# Fitting a minibinder to a nucleotidyl transferase domain

The target is a polymerase nucleotidyl transferase domain-containing protein from Pseudomonadota. The binding site spans strands bearing aspartate and hydrophobic side chains, neighbouring loops, and helices rich in arginine. The binder is a helical protein of 93 residues.

Target sequence: MTNRSDHTSPTKPGVIDVDRIARDIINATVAAVAPERIVLFGSRARGDAGPDSDLDLLVVSRDSFTPQRTRQGELRRIRQALRAFRLPVDVLLYSSDEIDAWRQSPNHVIARSLREGITVYERS

Starting binder: MTREERIEYLEKLYEEFLEAVEKTEDPDYKIALVLEFLMTVKQEPFIPAEFKREIRAIALYFEQKDWDNETFRAAKKAVKELVERIRAYLESQ

The predicted pose of the binder on its target:
């Protein structure tokens, strides 16, 4: 089953390579860990990013982490999938239940990401 | 934000981080909190690019270690030292 990344809107000519690189990174992340959702946050979400700004991603796992599927193991899968890209990517990885537990922390980056971020992938 | 407000904000974030790590005994979650703290600080516009690069390097380093109590103790120390350096920078402006 293919991921739902094909629902993204096309970008303008002349900006395609930057947006395409970000889209390729998101698609590779989805292929690596099949997340529930990915939220773009930080300067790129606020609209004040330059072309060399980090790509800041909050990756939401549907299922809780277990000893058989650890947060660190899933982060390693993402890092391996992204090793060929030159754009710096920062990844925060949380499960859906961890996100729900942190909703009450307005200064927390997760809460900021949920308020200020742009959902760039969501599993159907 | 003024210089004083930036320093107070940084110290509040650090205090909240310390409180959060004390509420769990799971080193996996403690290291996740370290990474979250680092990314929160990195987002602030008053943090110079040199510190943002250092923050990313620290985050990647600890991301790749075994996530156990020994690693958390080292990560906590690295966070404390980073906060001290950023505070010194802000005071010197």
């Amino acid at each position: 089953m293919t991921n739902r990344s094909d629902h993204t809107s096309p970008t303008k000519p002349g900006v395609i390579d930057v947006d395409r690189i970000a889209r390729d990174i998101i698609n590779a992340t989805v292929a690596a860990v099949a997340p529930e959702r990915i939220v773009l946050f930080g300067s790129r979400a606020r609209g004040d990013a330059g072309p060399d700004s980090d790509l800041d991603l909050l990756v939401v796992s549907r299922d809780s982490f277990t000893p058989q599927r650890t947060r660190q193991g899933e982060l390693r899968r993402i890092r391996q999938a992204l090793r060929a890209f030159r754009l710096p990517v920062d990844v925060l990885l949380y499960s859906s239940d961890e996100i729900d537990a942190w909703r009450q922390s307005p200064n927390h980056v997760i809460a900021r990401s949920l308020r200020e971020g742009i959902t760039v992938y969501e599993r159907s | 934000m003024t210089r004083e407000e930036r320093i107070e904000y940084l110290e509040k974030l650090y205090e909240e981080f310390l409180e959060a790590v004390e509420k769990t005994e799971d080193p996996d979650y403690k290291i996740a909190l370290v990474l979250e703290f680092l990314m929160t600080v990195k987002q602030e516009p008053f943090i110079p690019a040199e510190f943002k690069r250092e923050i990313r390097a620290i985050a990647l380093y600890f991301e790749q270690k075994d996530w156990d109590n020994e690693t958390f103790r080292a990560a906590k120390k690295a966070v404390k030292e980073l906060v001290e350096r950023i505070r010194a920078y802000l005071e010197s402006q």

All structures and binding effects described here are computed predictions, not measurements. Each step changes the baseline, meaning the best design so far.

## The second helix and the rim of the site

Step 1 combines Y29Q, K65L and W67V. Binder Y29 rests on target E98 and W102, hydrogen-bonding to the latter. In a binder loop, K65 makes a backbone hydrogen bond to target Q72, and W67 lies against target R71, Q72 and L75. These changes probably leave the binder binding more tightly, and they become the baseline. Q29 hydrogen-bonds to target E98, L65 makes little contact, and V67 touches Q72. Binder Q64 settles against target R76 and R79, which may help, but no single change can take the credit.

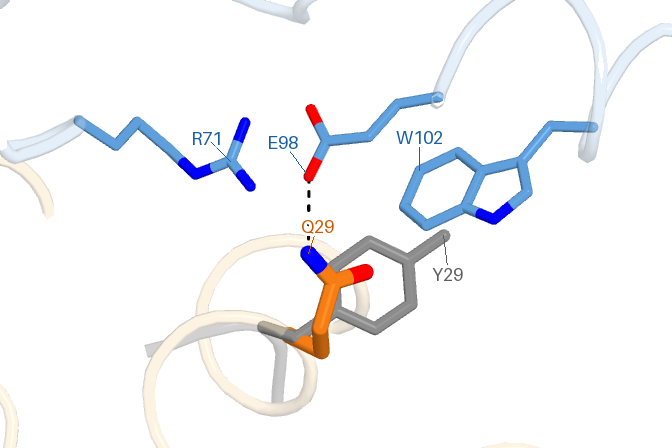
Y29Q near target R71, E98 and W102, with the old side chain gray, the new one orange and target residues blue. Each close-up shows one of several predicted models, with close polar atoms joined by dashes; some don't hold up in repeat predictions, and the text doesn't count them.

Step 2 is D28M. Binder D28, in the second helix, forms a salt bridge with target R71, although it also sits near the like-charged E98. In terms of predicted binding, this is a step backward from the baseline. Methionine only grazes target Q72, and binder A32 and Q64 lose packing. The bridge seems to be worth more than relief from the repulsion.

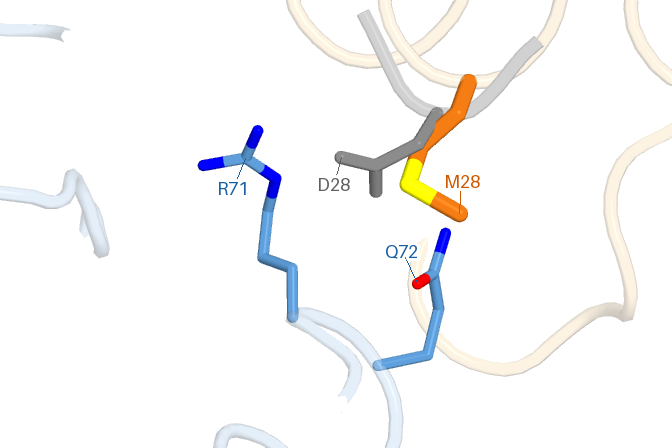
D28M with target R71 and Q72.

Step 3 pairs M39P with L60N. Binder M39 lies across target strand residues D90 and L92, while L60, in the third helix, leans on target R79. With these changes, the modelled binder appears to bind far less tightly. P39 keeps only L92, N60 scarcely reaches R79, and binder Q29 and Q43 lose hydrogen bonds. Proline lacks the amide hydrogen that a helix needs, so distortion is a plausible contributor.

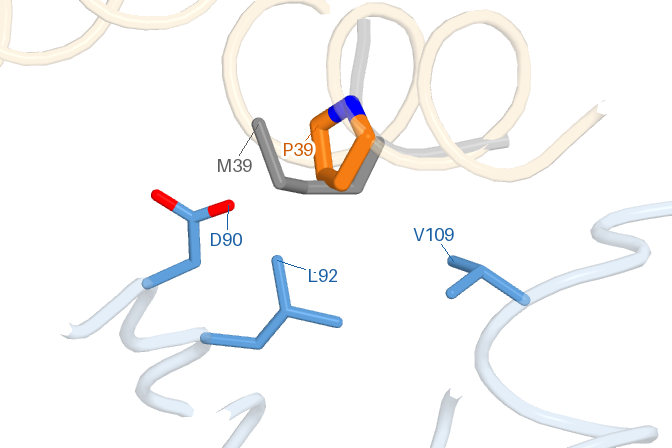
M39P with target D90, L92 and V109.

Step 4, D28N, replaces the binder's partner for target R71 with a neutral residue of similar shape. Here the change lowers predicted binding. Asparagine only brushes target R71 and Q72, which suggests that the charge itself matters.

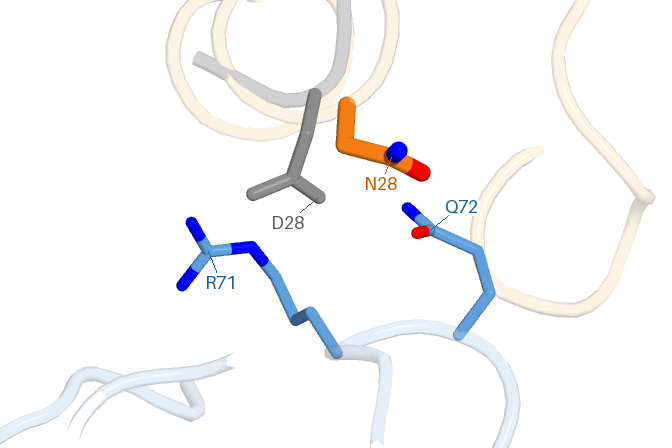
D28N with target R71 and Q72.

Step 5 makes Q29R, E63D and L65F. Binder Q29 hydrogen-bonds to target E98, E63 in the third helix pairs with target R79, and L65 skims Q72 and R76. In this model, the binder appears much worse at binding. R29 touches target W102 but brings a positive charge close to R71. The shorter D63 loses the salt bridge, and new backbone hydrogen bonds from D63 and F65 apparently cannot make up for these electrostatic costs.

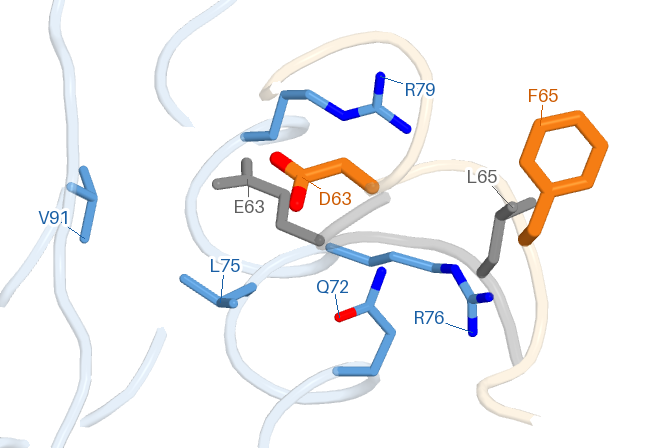
E63D and L65F with target Q72, L75, R76, R79 and V91.

Step 6, D28I, puts a branched hydrophobic residue in place of the aspartate that pairs with target R71. In silico, this should lower affinity sharply. Isoleucine finds no lasting contact, and binder Q64 loses its packing. The missing bridge is again a likely cause, though the contacts do not explain why the penalty exceeds that of methionine.

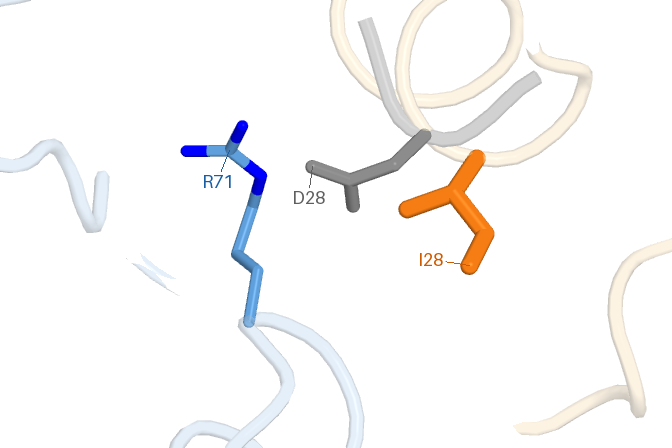
D28I with target R71.

## The central face and its neighbours

Step 7 combines E36G and L65K. Binder E36, midway along the second helix, packs against target H108, V109 and I110, with hydrogen bonds to H108 and the V109 backbone. L65 lies at the fringe, by target Q72 and R76. The pair probably tightens binding, and it is carried forward. G36 makes a backbone hydrogen bond to target Y94, while K65 hardly touches Q72. Several contacts disappear, so the gain is hard to explain from contacts alone. Removing a charged side chain may let the helix sit more comfortably on a largely hydrophobic patch.

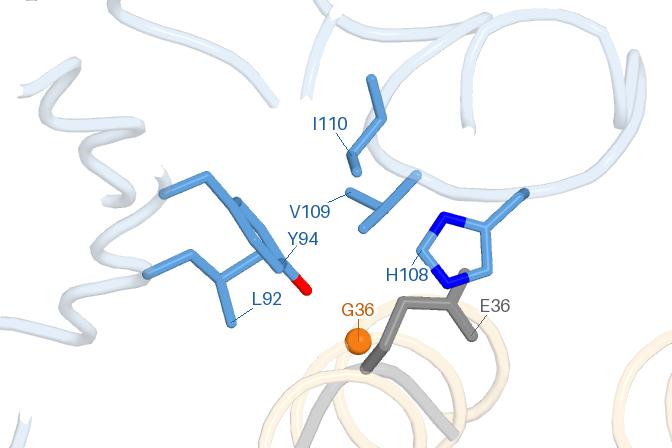
E36G with target L92, Y94, H108, V109 and I110.

Step 8 makes A32P and Q43R, both in the second helix. Binder A32 nestles among target R71, Y94 and W102, with a backbone hydrogen bond to Y94. Q43 rests on target F41 and hydrogen-bonds to D56. For predicted binding, this is a large step backward. P32 loses W102 and may strain the helix. R43 gains a salt bridge to target E116, but gives up its old partners and approaches the like-charged R46 and R112. Either change could be responsible.

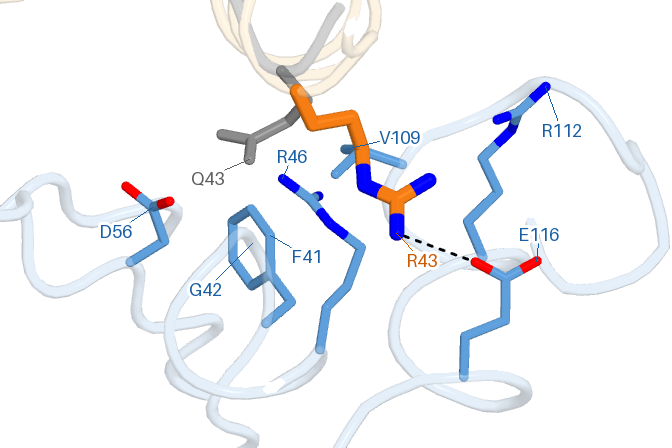
Q43R with target F41, G42, R46, D56, V109, R112 and E116.

Step 9 pairs M39I with E63Y. Binder M39 covers target D90 and L92, while E63 packs on target L75 and R79 and forms a salt bridge with the arginine. With these changes, the binder is expected to bind less tightly. I39 keeps both partners and adds target F41. Y63 keeps L75 and hydrogen-bonds to the target V91 backbone, but leaves R79. The lost charge pair is the more evident suspect.

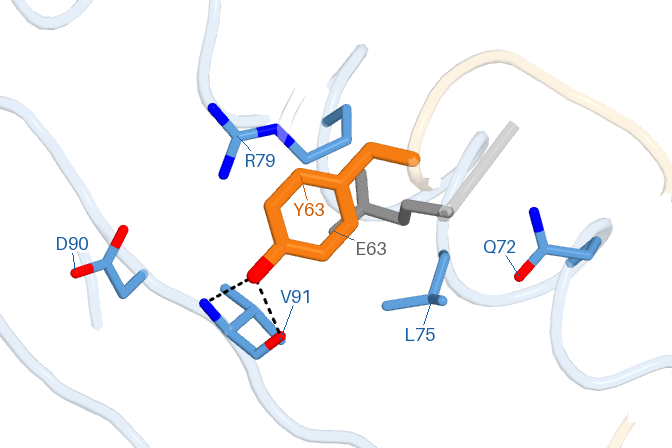
E63Y with target Q72, L75, R79, D90 and V91.

Step 10 introduces M39Y and K42Y. Binder M39 sits on target D90 and L92, and K42, a turn further on, forms salt bridges with target D54 and D90. Here computed binding falls. Y39 extends to target V109, but Y42 offers only a hydrogen bond to D54, and binder A32 loses its contacts with R71 and Y94. A neutral ring is probably a poor substitute for lysine among these aspartates.

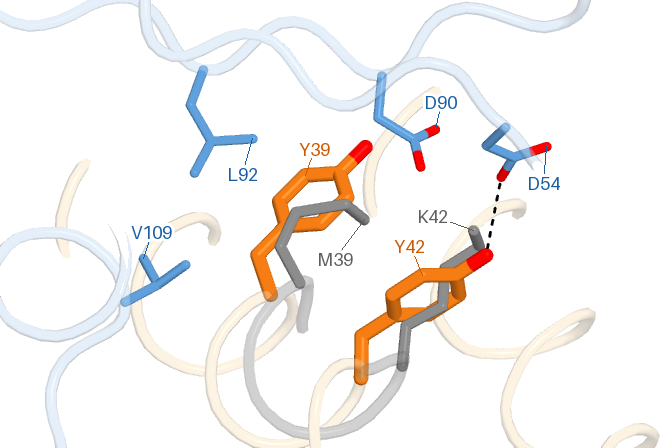
M39Y and K42Y with target D54, D90, L92 and V109.

Step 11 makes D28Y and K65Q. Binder D28 bridges to target R71, whereas K65 only grazes target Q72. In this model, the pair appears to leave the binder far worse at binding. Y28 lies against target T70 instead, Q65 remains peripheral, and binder Q43 loses its hydrogen bond to target D56. The result fits the earlier replacements of D28, all of which give up the R71 bridge.

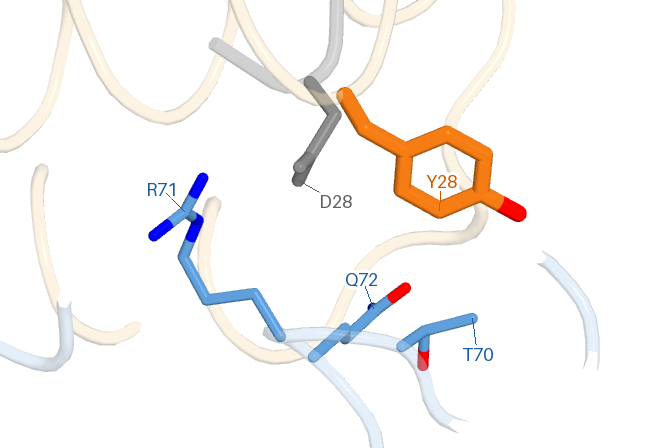
D28Y with target T70, R71 and Q72.

Step 12 combines G36I and T40Y. Binder G36 hydrogen-bonds through its backbone to target Y94, and T40 to the backbone of target V109. In silico, affinity should drop greatly. I36 packs on target L92, Y94, V109 and I110, and Y40 on V109, R112 and S113, with a hydrogen bond to the S113 backbone. Both original hydrogen bonds vanish, however. Despite the added contact, bulky residues may prevent the helix from seating well.

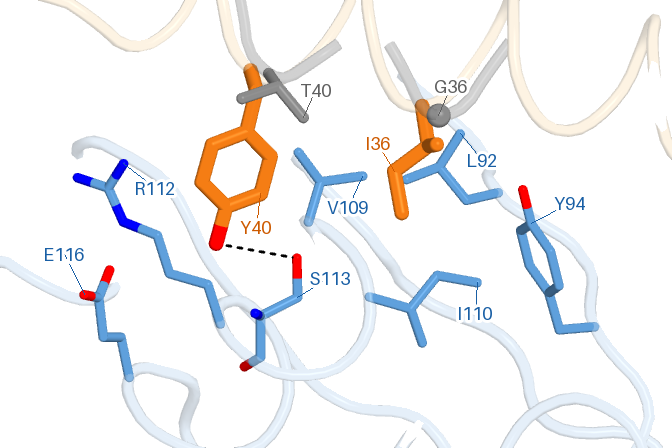
G36I and T40Y with target L92, Y94, V109, I110, R112, S113 and E116.

## The aromatic flank and the binder's loops

Step 13, Q29Y, restores the starting residue. Binder Q29 hydrogen-bonds to target E98 and packs on E98 and W102. The change probably strengthens binding, and it joins the baseline. Y29 rests on E98 and hydrogen-bonds to W102. Binder A20 now also packs on W102, Y9 on target N107 and T40 on target H108, suggesting a better fit along this flank. The gain in step 1 may therefore have come from the loop changes, although the background now differs.

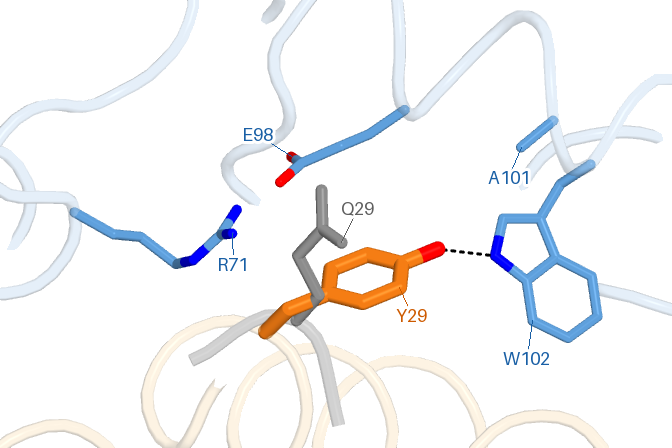
Q29Y with target R71, E98, A101 and W102.

Step 14 pairs K30A with E44Q. Binder K30 has no stable target contact, while E44, just past the second helix, forms a salt bridge with target R112. In terms of predicted binding, this is a setback. Neither new residue holds a contact. Losing the bridge is the simplest explanation, though an indirect effect of K30A remains possible.

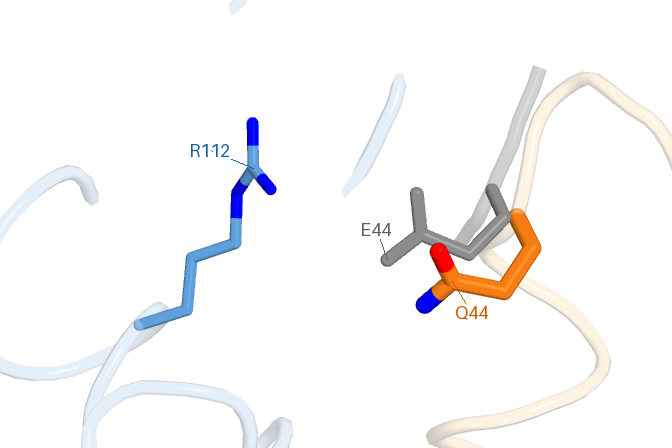
E44Q with target R112.

Step 15 makes L35A and P45D. Binder L35, in the second helix, only brushes target L92, and loop residue P45 has no persistent partner. With these changes, the binder is predicted to bind more tightly, and both are kept. A35 lightly touches target L92 and Y94, D45 just reaches target R46, and binder K42 regains a salt bridge with target D56. Less bulk or a better charge match could help, but such faint direct contacts leave the cause uncertain.

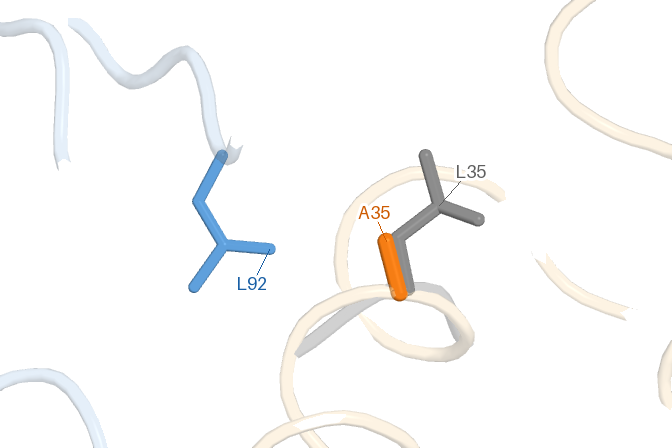
L35A with target L92.

Step 16 is V67T, at a binder loop residue that packs on target Q72. Here predicted binding holds about steady, and the baseline keeps valine. T67 makes lighter contact with Q72. Binder Q43 gains packing on target R112, while K42 loses its bridge to D56. This edge position seems to tolerate either small branched residue.

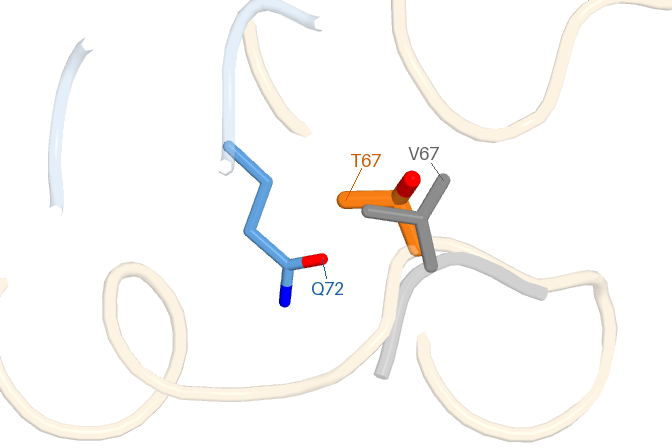
V67T with target Q72.

Step 17 combines Y29N, E63D and K65G. Binder Y29 engages target E98 and W102, E63 packs on target L75 and R79 while bridging to the latter, and K65 makes a backbone hydrogen bond to target Q72. In this model, the binder appears much worse at binding. N29 hydrogen-bonds to target R71 instead, and binder A20, M39 and T40 lose packing. D63 keeps the bridge but not the packing, and G65 keeps the backbone bond. Shorter side chains probably leave both flanks poorly covered.

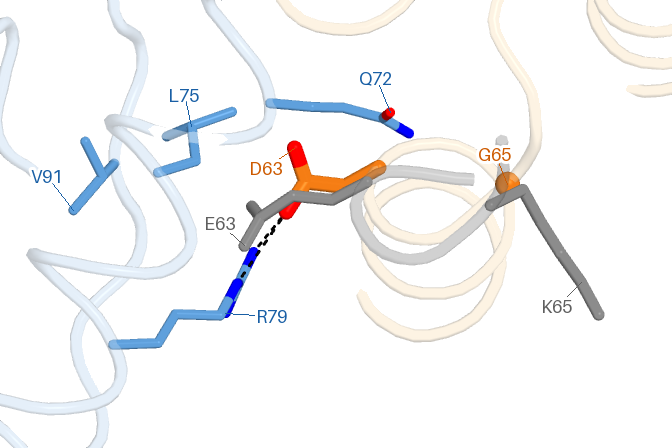
E63D and K65G with target Q72, L75, R79 and V91.

## What the target asks of a binder

The best design comes from step 15 and differs from the start by L35A, E36G, P45D and W67V. Its predicted binding is far better, and its interface is modelled with confidence.

Final binder: MTREERIEYLEKLYEEFLEAVEKTEDPDYKIALVAGFLMTVKQEDFIPAEFKREIRAIALYFEQKDVDNETFRAAKKAVKELVERIRAYLESQ

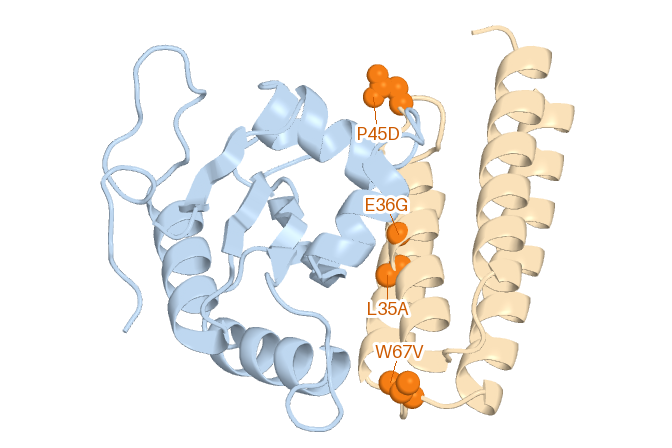
The final complex, with the target pale blue, the binder pale orange and side chains that differ from the start shown as orange spheres.

The predictions favor acidic binder residues facing the target's arginines: D28 for R71, E44 for R112 and E63 for R79. The case for D28 is firmest, because it is replaced on its own. Opposite the target's aspartates they favor positive charge, with binder K42 meeting D54, D56 and D90, and the unvaried binder R56 also pairing with D90.

At the centre, the favored helix carries small residues at binder positions 32, 35 and 36, near target L92 and Y94. Binder T40 hydrogen-bonds to the target V109 backbone, and M39 covers D90, L92 and V109. On the flanks, binder Y29 suits target E98 and W102, while valine or threonine serves at position 67.

The predictions argue against neutralizing the salt bridges, shortening E63, putting proline in the second helix, adding bulk at positions 36 and 40, and placing arginine beside the target's own arginines. Most of these warnings come from combined changes, so they apply less certainly to any one residue.